Student: Which surface of the target does this nanobody cover?

Tutor: The target is a cupin domain-containing protein from Actinomycetes. The modelled site brings together a stretch of strand and loop near its N-terminus, a loop from mid-chain, and the helix and strand at its C-terminus.

Student: Here is the target sequence: MSIPPEAAAHDLAPHPEGGWYRRTWTSPVVVDTPRGARPSATAILYLLDGVSARHRVASAEVWLWHSGSPVELTVDDVPVVLDAARPQQVVGAGVWQSARLLGPEPALVSCVVSPGFDFADFEMA

And this is the starting nanobody: QLQLVESGGGLVQAGGSMRLSCAASRNIIDFIVGWHRQAPGKQRELVAKIFGEMIYYADSVKGRFTISRDNTKNTVYLQMNSLKVEDTAVYYCAAYSKSGLERYWGQGTQVTVSS

Modelled complex:
Amino acid sequence: MSIPPEAAAHDLAPHPEGGWYRRTWTSPVVVDTPRGARPSATAILYLLDGVSARHRVASAEVWLWHSGSPVELTVDDVPVVLDAARPQQVVGAGVWQSARLLGPEPALVSCVVSPGFDFADFEMA
Amino acid sequence: QLQLVESGGGLVQAGGSMRLSCAASRNIIDFIVGWHRQAPGKQRELVAKIFGEMIYYADSVKGRFTISRDNTKNTVYLQMNSLKVEDTAVYYCAAYSKSGLERYWGQGTQVTVSS
Repeated sequence: MSIPPEAAAHDLAPHPEGGWYRRTWTSPVVVDTPRGARPSATAILYLLDGVSARHRVASAEVWLWHSGSPVELTVDDVPVVLDAARPQQVVGAGVWQSARLLGPEPALVSCVVSPGFDFADFEMA
Repeated sequence: QLQLVESGGGLVQAGGSMRLSCAASRNIIDFIVGWHRQAPGKQRELVAKIFGEMIYYADSVKGRFTISRDNTKNTVYLQMNSLKVEDTAVYYCAAYSKSGLERYWGQGTQVTVSS
């Protein structure tokens, strides 16, 4: 398993969907959800160096593109491209998603999940 | 393509401890691995799952059970402490590939907690 230099530079760890991540923020505000108490939001820094495998999260997720290659984000089988011209996309709660690079450079993004991410809410397809 | 074999089950007194093992036939570093259990007459429930540093425990076992993995032995463990009669169940190991299309189950190991 080869760690991309950009992942090492940002102190990132492997994500189960693919790519590399680090939790950067956990909101101190707690909300109740049908799946239990959660932070009102969480954020990660995420480096996509290949494919984000098909997965879903019980909460809504915002992808925020920062740099690198464009990312094709597929939301419920509909592809959209994230890049400097269109840097943001919301994936609704429980909606299947996947992503891939459209170029050779890893893409750096942030992902914000609200209510906040818990591994209990994460499902691979 | 991937075989999972559970071991370590048996009879234990309430308050006791037991460690389950899930041995995989090949490297499972890229799999989410979980322990599920099914008590008689109940639905199978997820007890714990692990991927890298991400760990989840069901509320009913938090603080009592610990999931861990040894990638050199392709094995995932469930350490069960402070066992209760209600922990009595068949425990199954499951592995889920990154694609999510490949899901593998072991045949299960019986855990019986006597009062």

How should I read the comparisons?

Tutor: Each variant is made from the current lead, the best design so far, and judged against it. Mutations are always in the binder, and numbering is sequential along each chain, with no antibody scheme. However believable they seem, the structures and binding outcomes are all computed, not measured.

Student: What do I32V in CDR1 and K98M in CDR3 do?

Tutor: They are predicted to diminish binding. One shortens a branched side chain and the other removes a charge, but neither this variant nor the start has a reliable placement on the target, so contacts cannot explain the result.

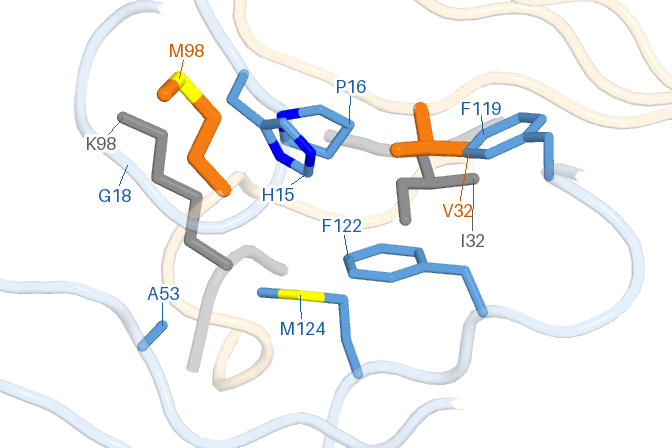
Binder mutations I32V and K98M, with old side chains gray, new ones orange and target residues blue, including Pro16, Phe119 and Phe122. These views use one predicted model apiece and draw its polar contacts as dashes; the text goes by what most predictions agree on, which may be fewer bonds.

Student: What about S97L and R103I, both in CDR3?

Tutor: This variant is expected to be a weaker binder than the start. Two polar side chains turn hydrophobic, and the binding geometry remains too uncertain to interpret.

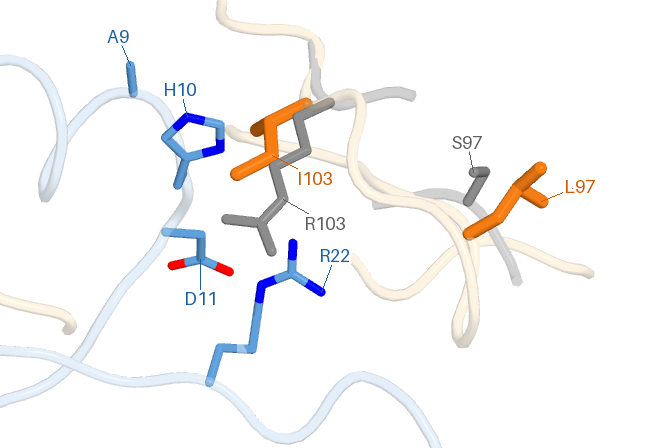
S97L and R103I with target His10, Asp11 and Arg22, the old binder overlaid on the new pose.

Student: And I32L with K98S?

Tutor: The pair is predicted to boost binding and gives us the current lead. A defined interface now appears: binder Leu32 rests against target Phe119 and Phe122, while binder Ser98 grazes the target from His15 to Gly18. Leucine's shape may suit those rings better, or serine may fit where lysine is too long, but the effects cannot be separated.

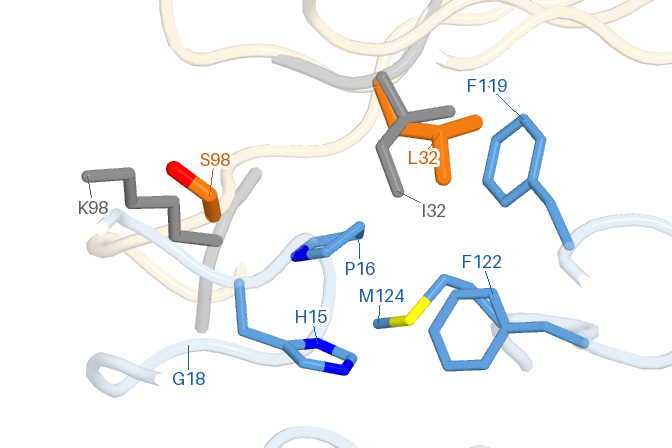
I32L and K98S with target His15, Pro16, Phe119 and Phe122, the old binder overlaid on the new pose.

Student: How does I55P in CDR2 fare alongside S98N?

Tutor: It is predicted to be very damaging. Binder Ile55 only brushes target Phe119, and the contact of binder Ser98 is also light, yet the variant has no dependable pose. Proline may distort the CDR2 backbone, or asparagine may crowd the target.

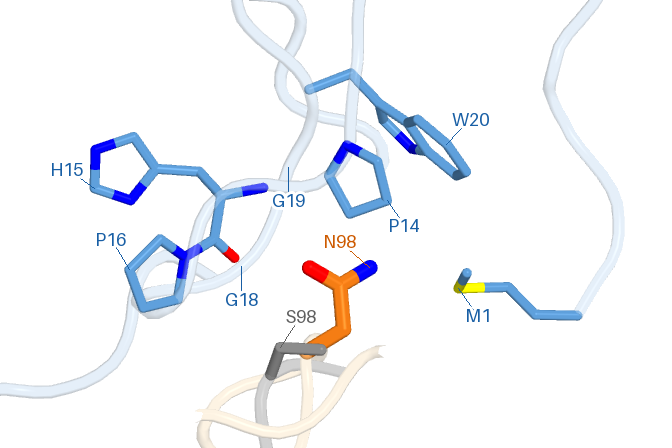
S98N with target Pro14, His15, Pro16 and Gly18.

Student: Suppose the mutations are S97T and R103N?

Tutor: They are predicted to be tolerated, with binding about unchanged, and are not carried forward. Binder Thr97 skims target Ala53 and Met124, where serine has no steady contact. Binder Asn103 keeps arginine's hydrogen bond to the backbone of target Ala125, so that bond does not need arginine. Binder Tyr96 gains packing against target Ala125 while binder Leu101 loses target Ala53, perhaps an even trade.

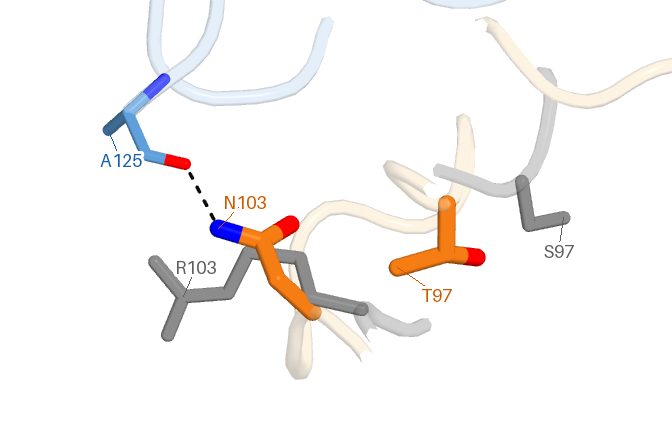
S97T and R103N with target Ala125.

Student: What happens with L32F and S99P?

Tutor: Expect a much weaker binder, by the prediction, with no clear placement. Phenylalanine may be too bulky where binder Leu32 meets target Phe119 and Phe122. Binder Ser99 makes no lasting contact, but proline there could reshape CDR3.

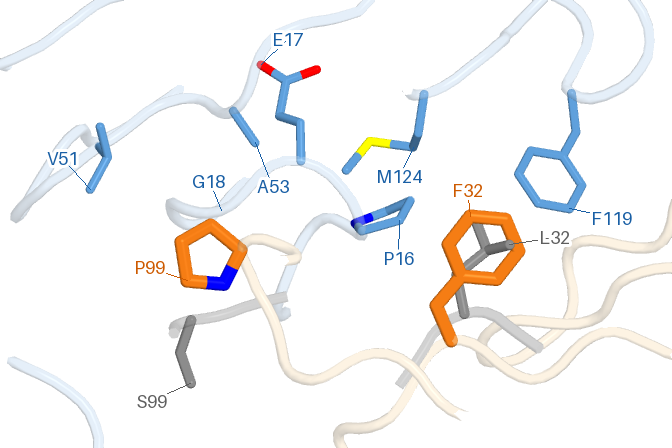
L32F and S99P with target Pro16, Glu17, Ala53 and Phe119.

Student: And two tryptophans, M54W and L101W?

Tutor: They are predicted to diminish binding sharply. In the current lead, binder Met54 lies against target Pro16 and Phe119, and binder Leu101 against target Ala53. The variant's pose is uncertain, possibly because a large, rigid ring cannot fit one or both places.

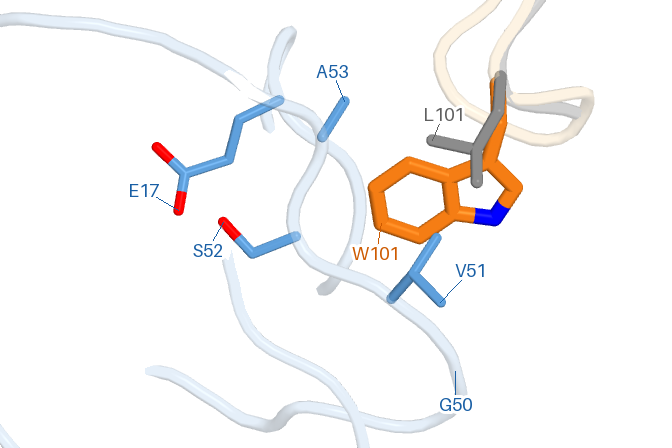
L101W with target Glu17, Val51 and Ala53, the variant overlaid on the earlier pose.

Student: What if L32I restores the starting residue, together with K49Y in CDR2?

Tutor: That is predicted to be highly damaging, and no reliable interface remains. Binder Lys49 hydrogen-bonds to the backbone of target Phe119 and Phe122 and also lies along Phe119. Its flexible chain and amino group suit backbone carbonyls in a way tyrosine probably cannot copy, though losing binder Leu32 may also matter.

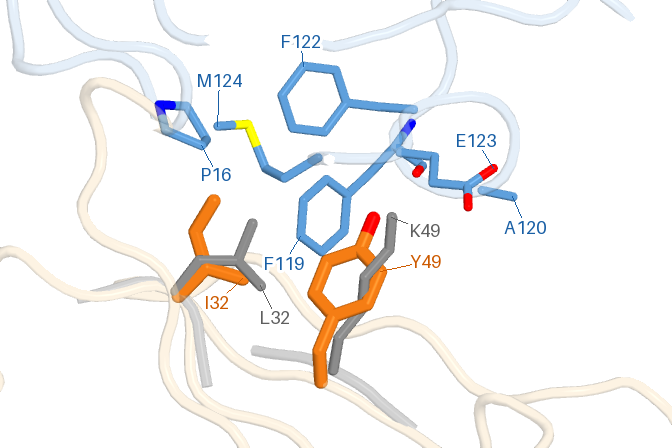
L32I and K49Y with target Phe119, Ala120 and Phe122, the variant overlaid on the earlier pose.

Student: How about K49A with S98N?

Tutor: A far weaker binder is expected, again without a settled pose. Alanine cannot supply the lysine's side-chain hydrogen bonds. Still, S98N also appears in an earlier poor variant, so either mutation could be responsible.

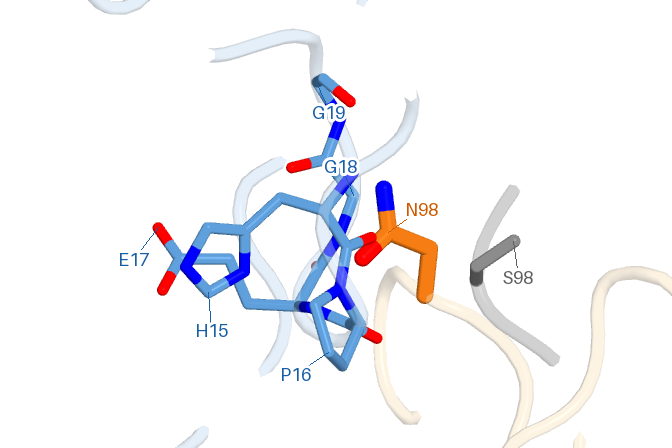
S98N with target His15 through Gly19, the variant overlaid on the earlier pose.

Student: What comes of F51I in CDR2 plus L101W?

Tutor: Together they are predicted to diminish binding greatly, leaving the placement unresolved. Binder Phe51 covers target Pro14, His15 and Pro16, and aromatic faces generally pair well with proline rings. Isoleucine lacks that face, although the tryptophan could also account for the drop.

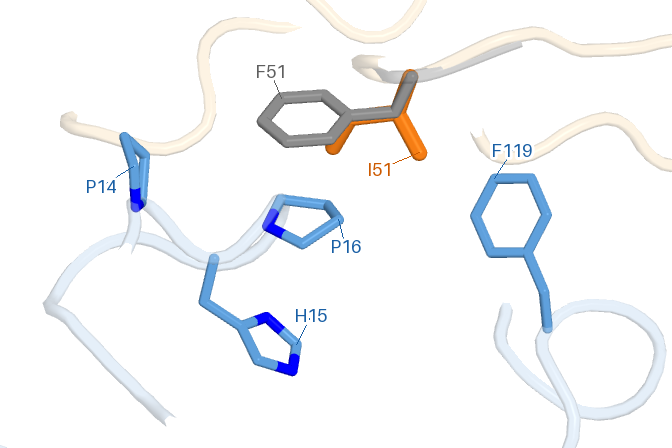
F51I with target Pro14, His15 and Pro16, the variant overlaid on the earlier pose.

Student: And V33T in CDR1 with R103Y?

Tutor: These are predicted to be advantageous, and both join the current lead. Binder Tyr103 hydrogen-bonds to the backbone of target Met124, whereas arginine reaches the terminal Ala125. A strand residue may be a steadier partner than the chain's end. Binder position 33 has no persistent contact before or after, but could help indirectly. In this lead, binder Leu32 sits against target Pro16 and Phe119, and binder Ser98 against target Glu17.

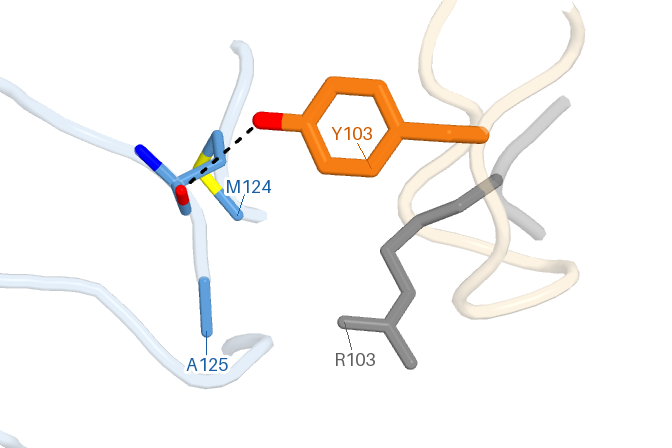
R103Y with target Met124 and Ala125.

Student: What do Y56R in CDR2 and S98T give?

Tutor: The variant is expected to be a much weaker binder, with no trustworthy pose. Binder Tyr56 leans on Phe119 and Ala120 in the target's helix, a nonpolar patch that probably suits a ring better than a charge. Threonine's extra methyl might also crowd target Glu17.

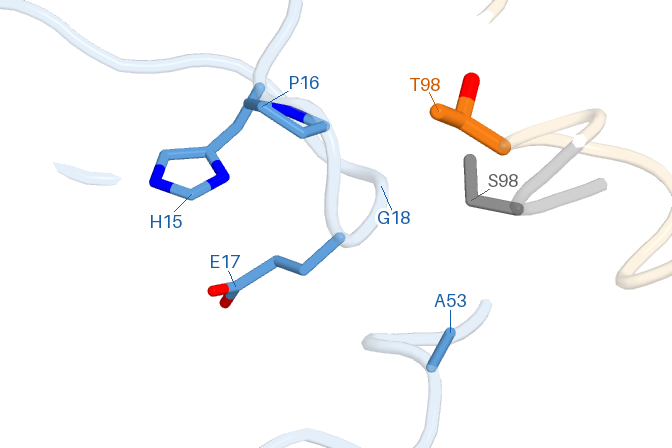
S98T with target His15, Pro16, Glu17 and Gly18.

Student: How do S98G and L101F compare?

Tutor: They are predicted to be very damaging, although here the pose stays defined. Binder Gly98 gives up serine's contact with target Glu17 and only brushes target Ala53. Binder Phe101 meets that alanine just as leucine does, but binder Leu32 loses target Pro16. This suggests that changes in CDR3 can loosen packing elsewhere.

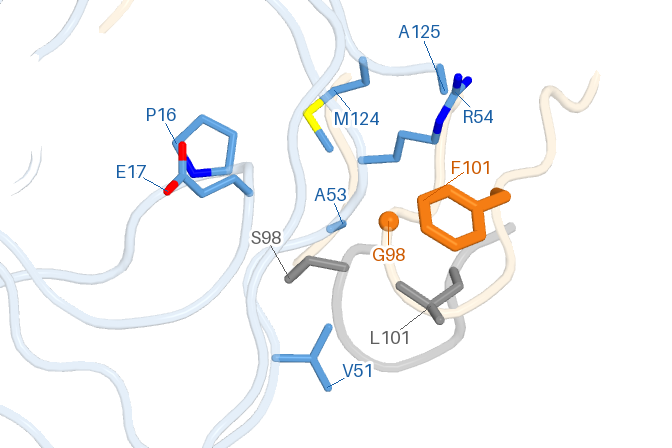
S98G and L101F with target Pro16, Glu17, Val51 and Ala53.

Student: What about F51V and Y56M?

Tutor: They are predicted to diminish binding steeply, and the interface becomes uncertain. The binder loses one ring over target Pro14 to Pro16 and another against target Phe119 and Ala120. Both replacements are hydrophobic, so shape probably matters in at least one place.

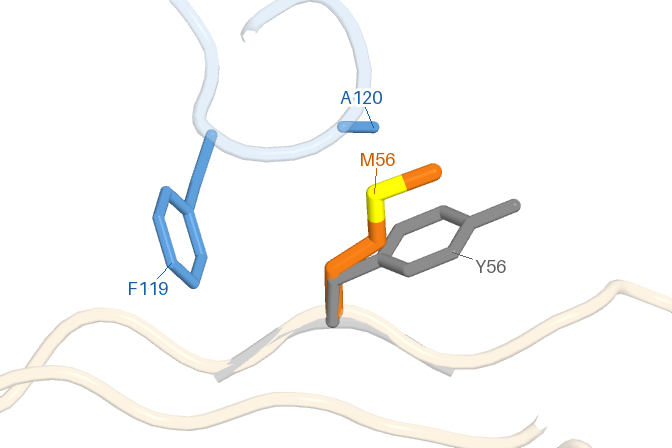
Y56M with target Phe119 and Ala120, the variant overlaid on the earlier pose.

Student: And L32F combined with S98R?

Tutor: That is expected to be a far weaker binder, and it cannot be placed reliably. Arginine might seem a natural partner for target Glu17, but both mutations add bulk where smaller side chains already touch the target, so crowding is plausible.

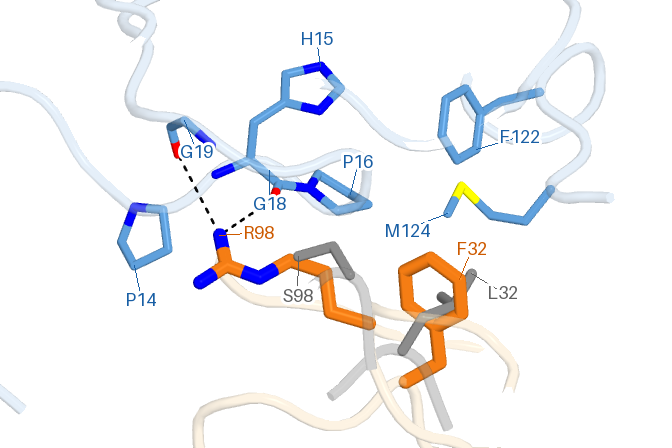
L32F and S98R with target His15, Pro16, Phe122 and Met124.

Student: What is the effect of F51M with Y56V?

Tutor: It is predicted to be severely damaging, with no definite pose. Methionine and valine in this order also fail to replace the binder's two rings against the target's prolines and helix, though which loss costs more is unclear.

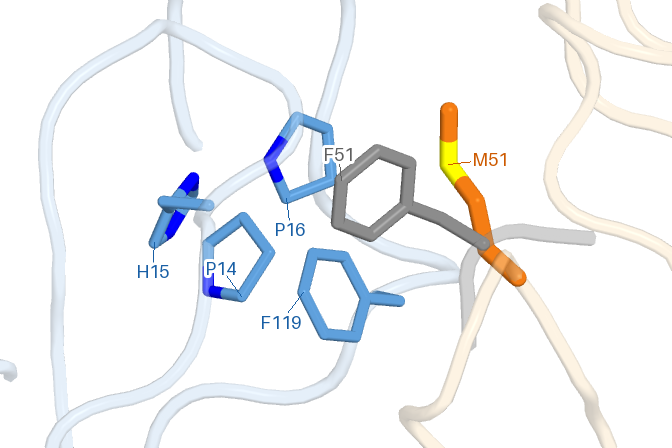
F51M with target Pro14, His15, Pro16 and Phe119.

Student: And L32F with Y56H?

Tutor: This pair is predicted to diminish binding heavily, leaving the geometry in doubt. Histidine keeps a ring, but a smaller, more polar one for target Phe119 and Ala120. Every variant containing L32F fares badly, yet each has a second mutation, so its blame remains an inference.

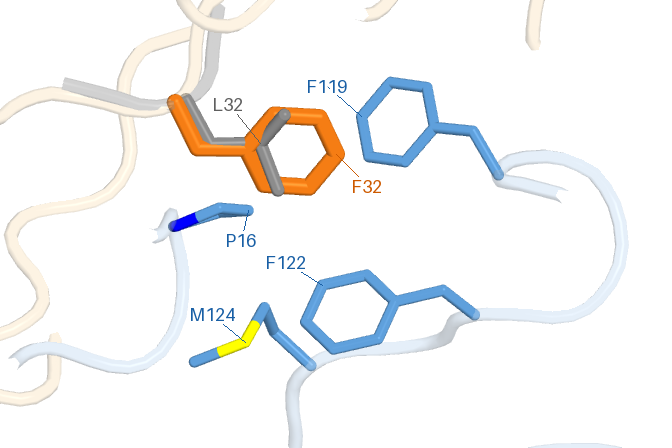
L32F with target Pro16, Phe119, Phe122 and Met124.

Student: What do G100E and E102R do in CDR3?

Tutor: They are predicted to boost binding and become part of the current lead. Neither position touches the target steadily, before or after, so contacts do not explain the gain. Replacing glycine and rearranging charges might favor a useful loop shape.

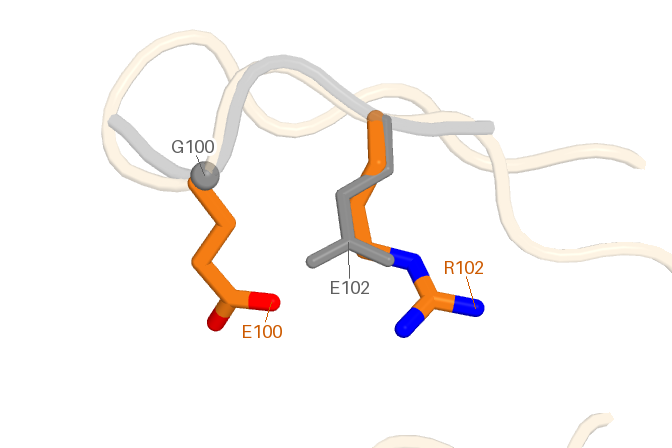
G100E and E102R, with no target residue near enough to be drawn.

Student: How about K49H and Y96F?

Tutor: A much weaker binder is expected, with no secure placement. Histidine is probably too short to reproduce the bonds from binder Lys49 to the target backbone. Binder Tyr96, in CDR3, nestles against target Ala53 and Met124. Phenylalanine removes only its hydroxyl, but that cannot be assumed harmless.

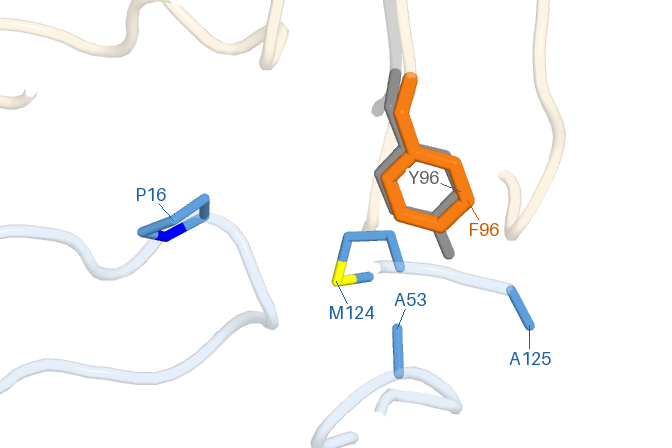
Y96F with target Pro16, Ala53, Met124 and Ala125.

Student: Which design comes out best overall?

Tutor: The one carrying I32L, V33T, K98S, G100E, E102R and R103Y. It is expected to be a far stronger binder than the start, and its interface is modelled with confidence.

Its sequence is: QLQLVESGGGLVQAGGSMRLSCAASRNIIDFLTGWHRQAPGKQRELVAKIFGEMIYYADSVKGRFTISRDNTKNTVYLQMNSLKVEDTAVYYCAAYSSSELRYYWGQGTQVTVSS

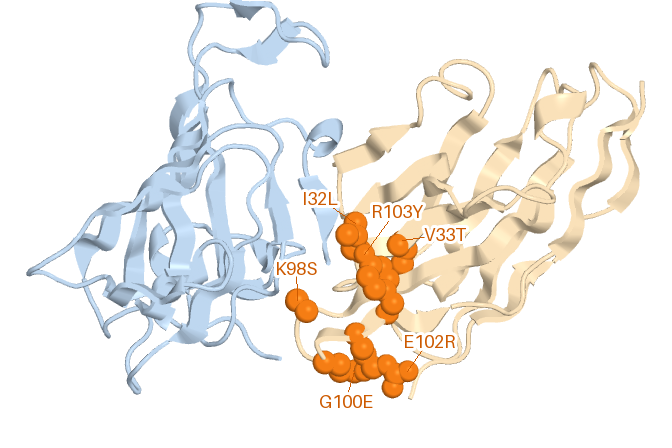
The whole final complex, with the target pale blue, the binder pale orange and side chains that differ from the start as orange spheres.

Student: So what does this target want from a binder?

Tutor: The predictions favor closely fitted nonpolar packing around target Phe119 and Pro16. Binder Leu32 and Met54 reach both with medium-sized side chains, while the rings of binder Phe51 and Tyr56 cover the target's proline stretch and helix, respectively. Binder Lys49 adds a long hydrogen-bond donor for the target backbone.

In the binder's CDR3, they favor a small Ser98 against target Glu17, Tyr96 and Leu101 around target Ala53, and Tyr103 bonded to the backbone of target Met124. Binder Thr33, Glu100 and Arg102 accompany gains without steady contact.

They disfavor variants that add bulk at binder positions 32, 54, 98 or 101, replace Lys49, Phe51 or Tyr56, or put proline at 55 or 99. Because the mutations come in pairs, these are patterns across variants, and no single substitution is established alone.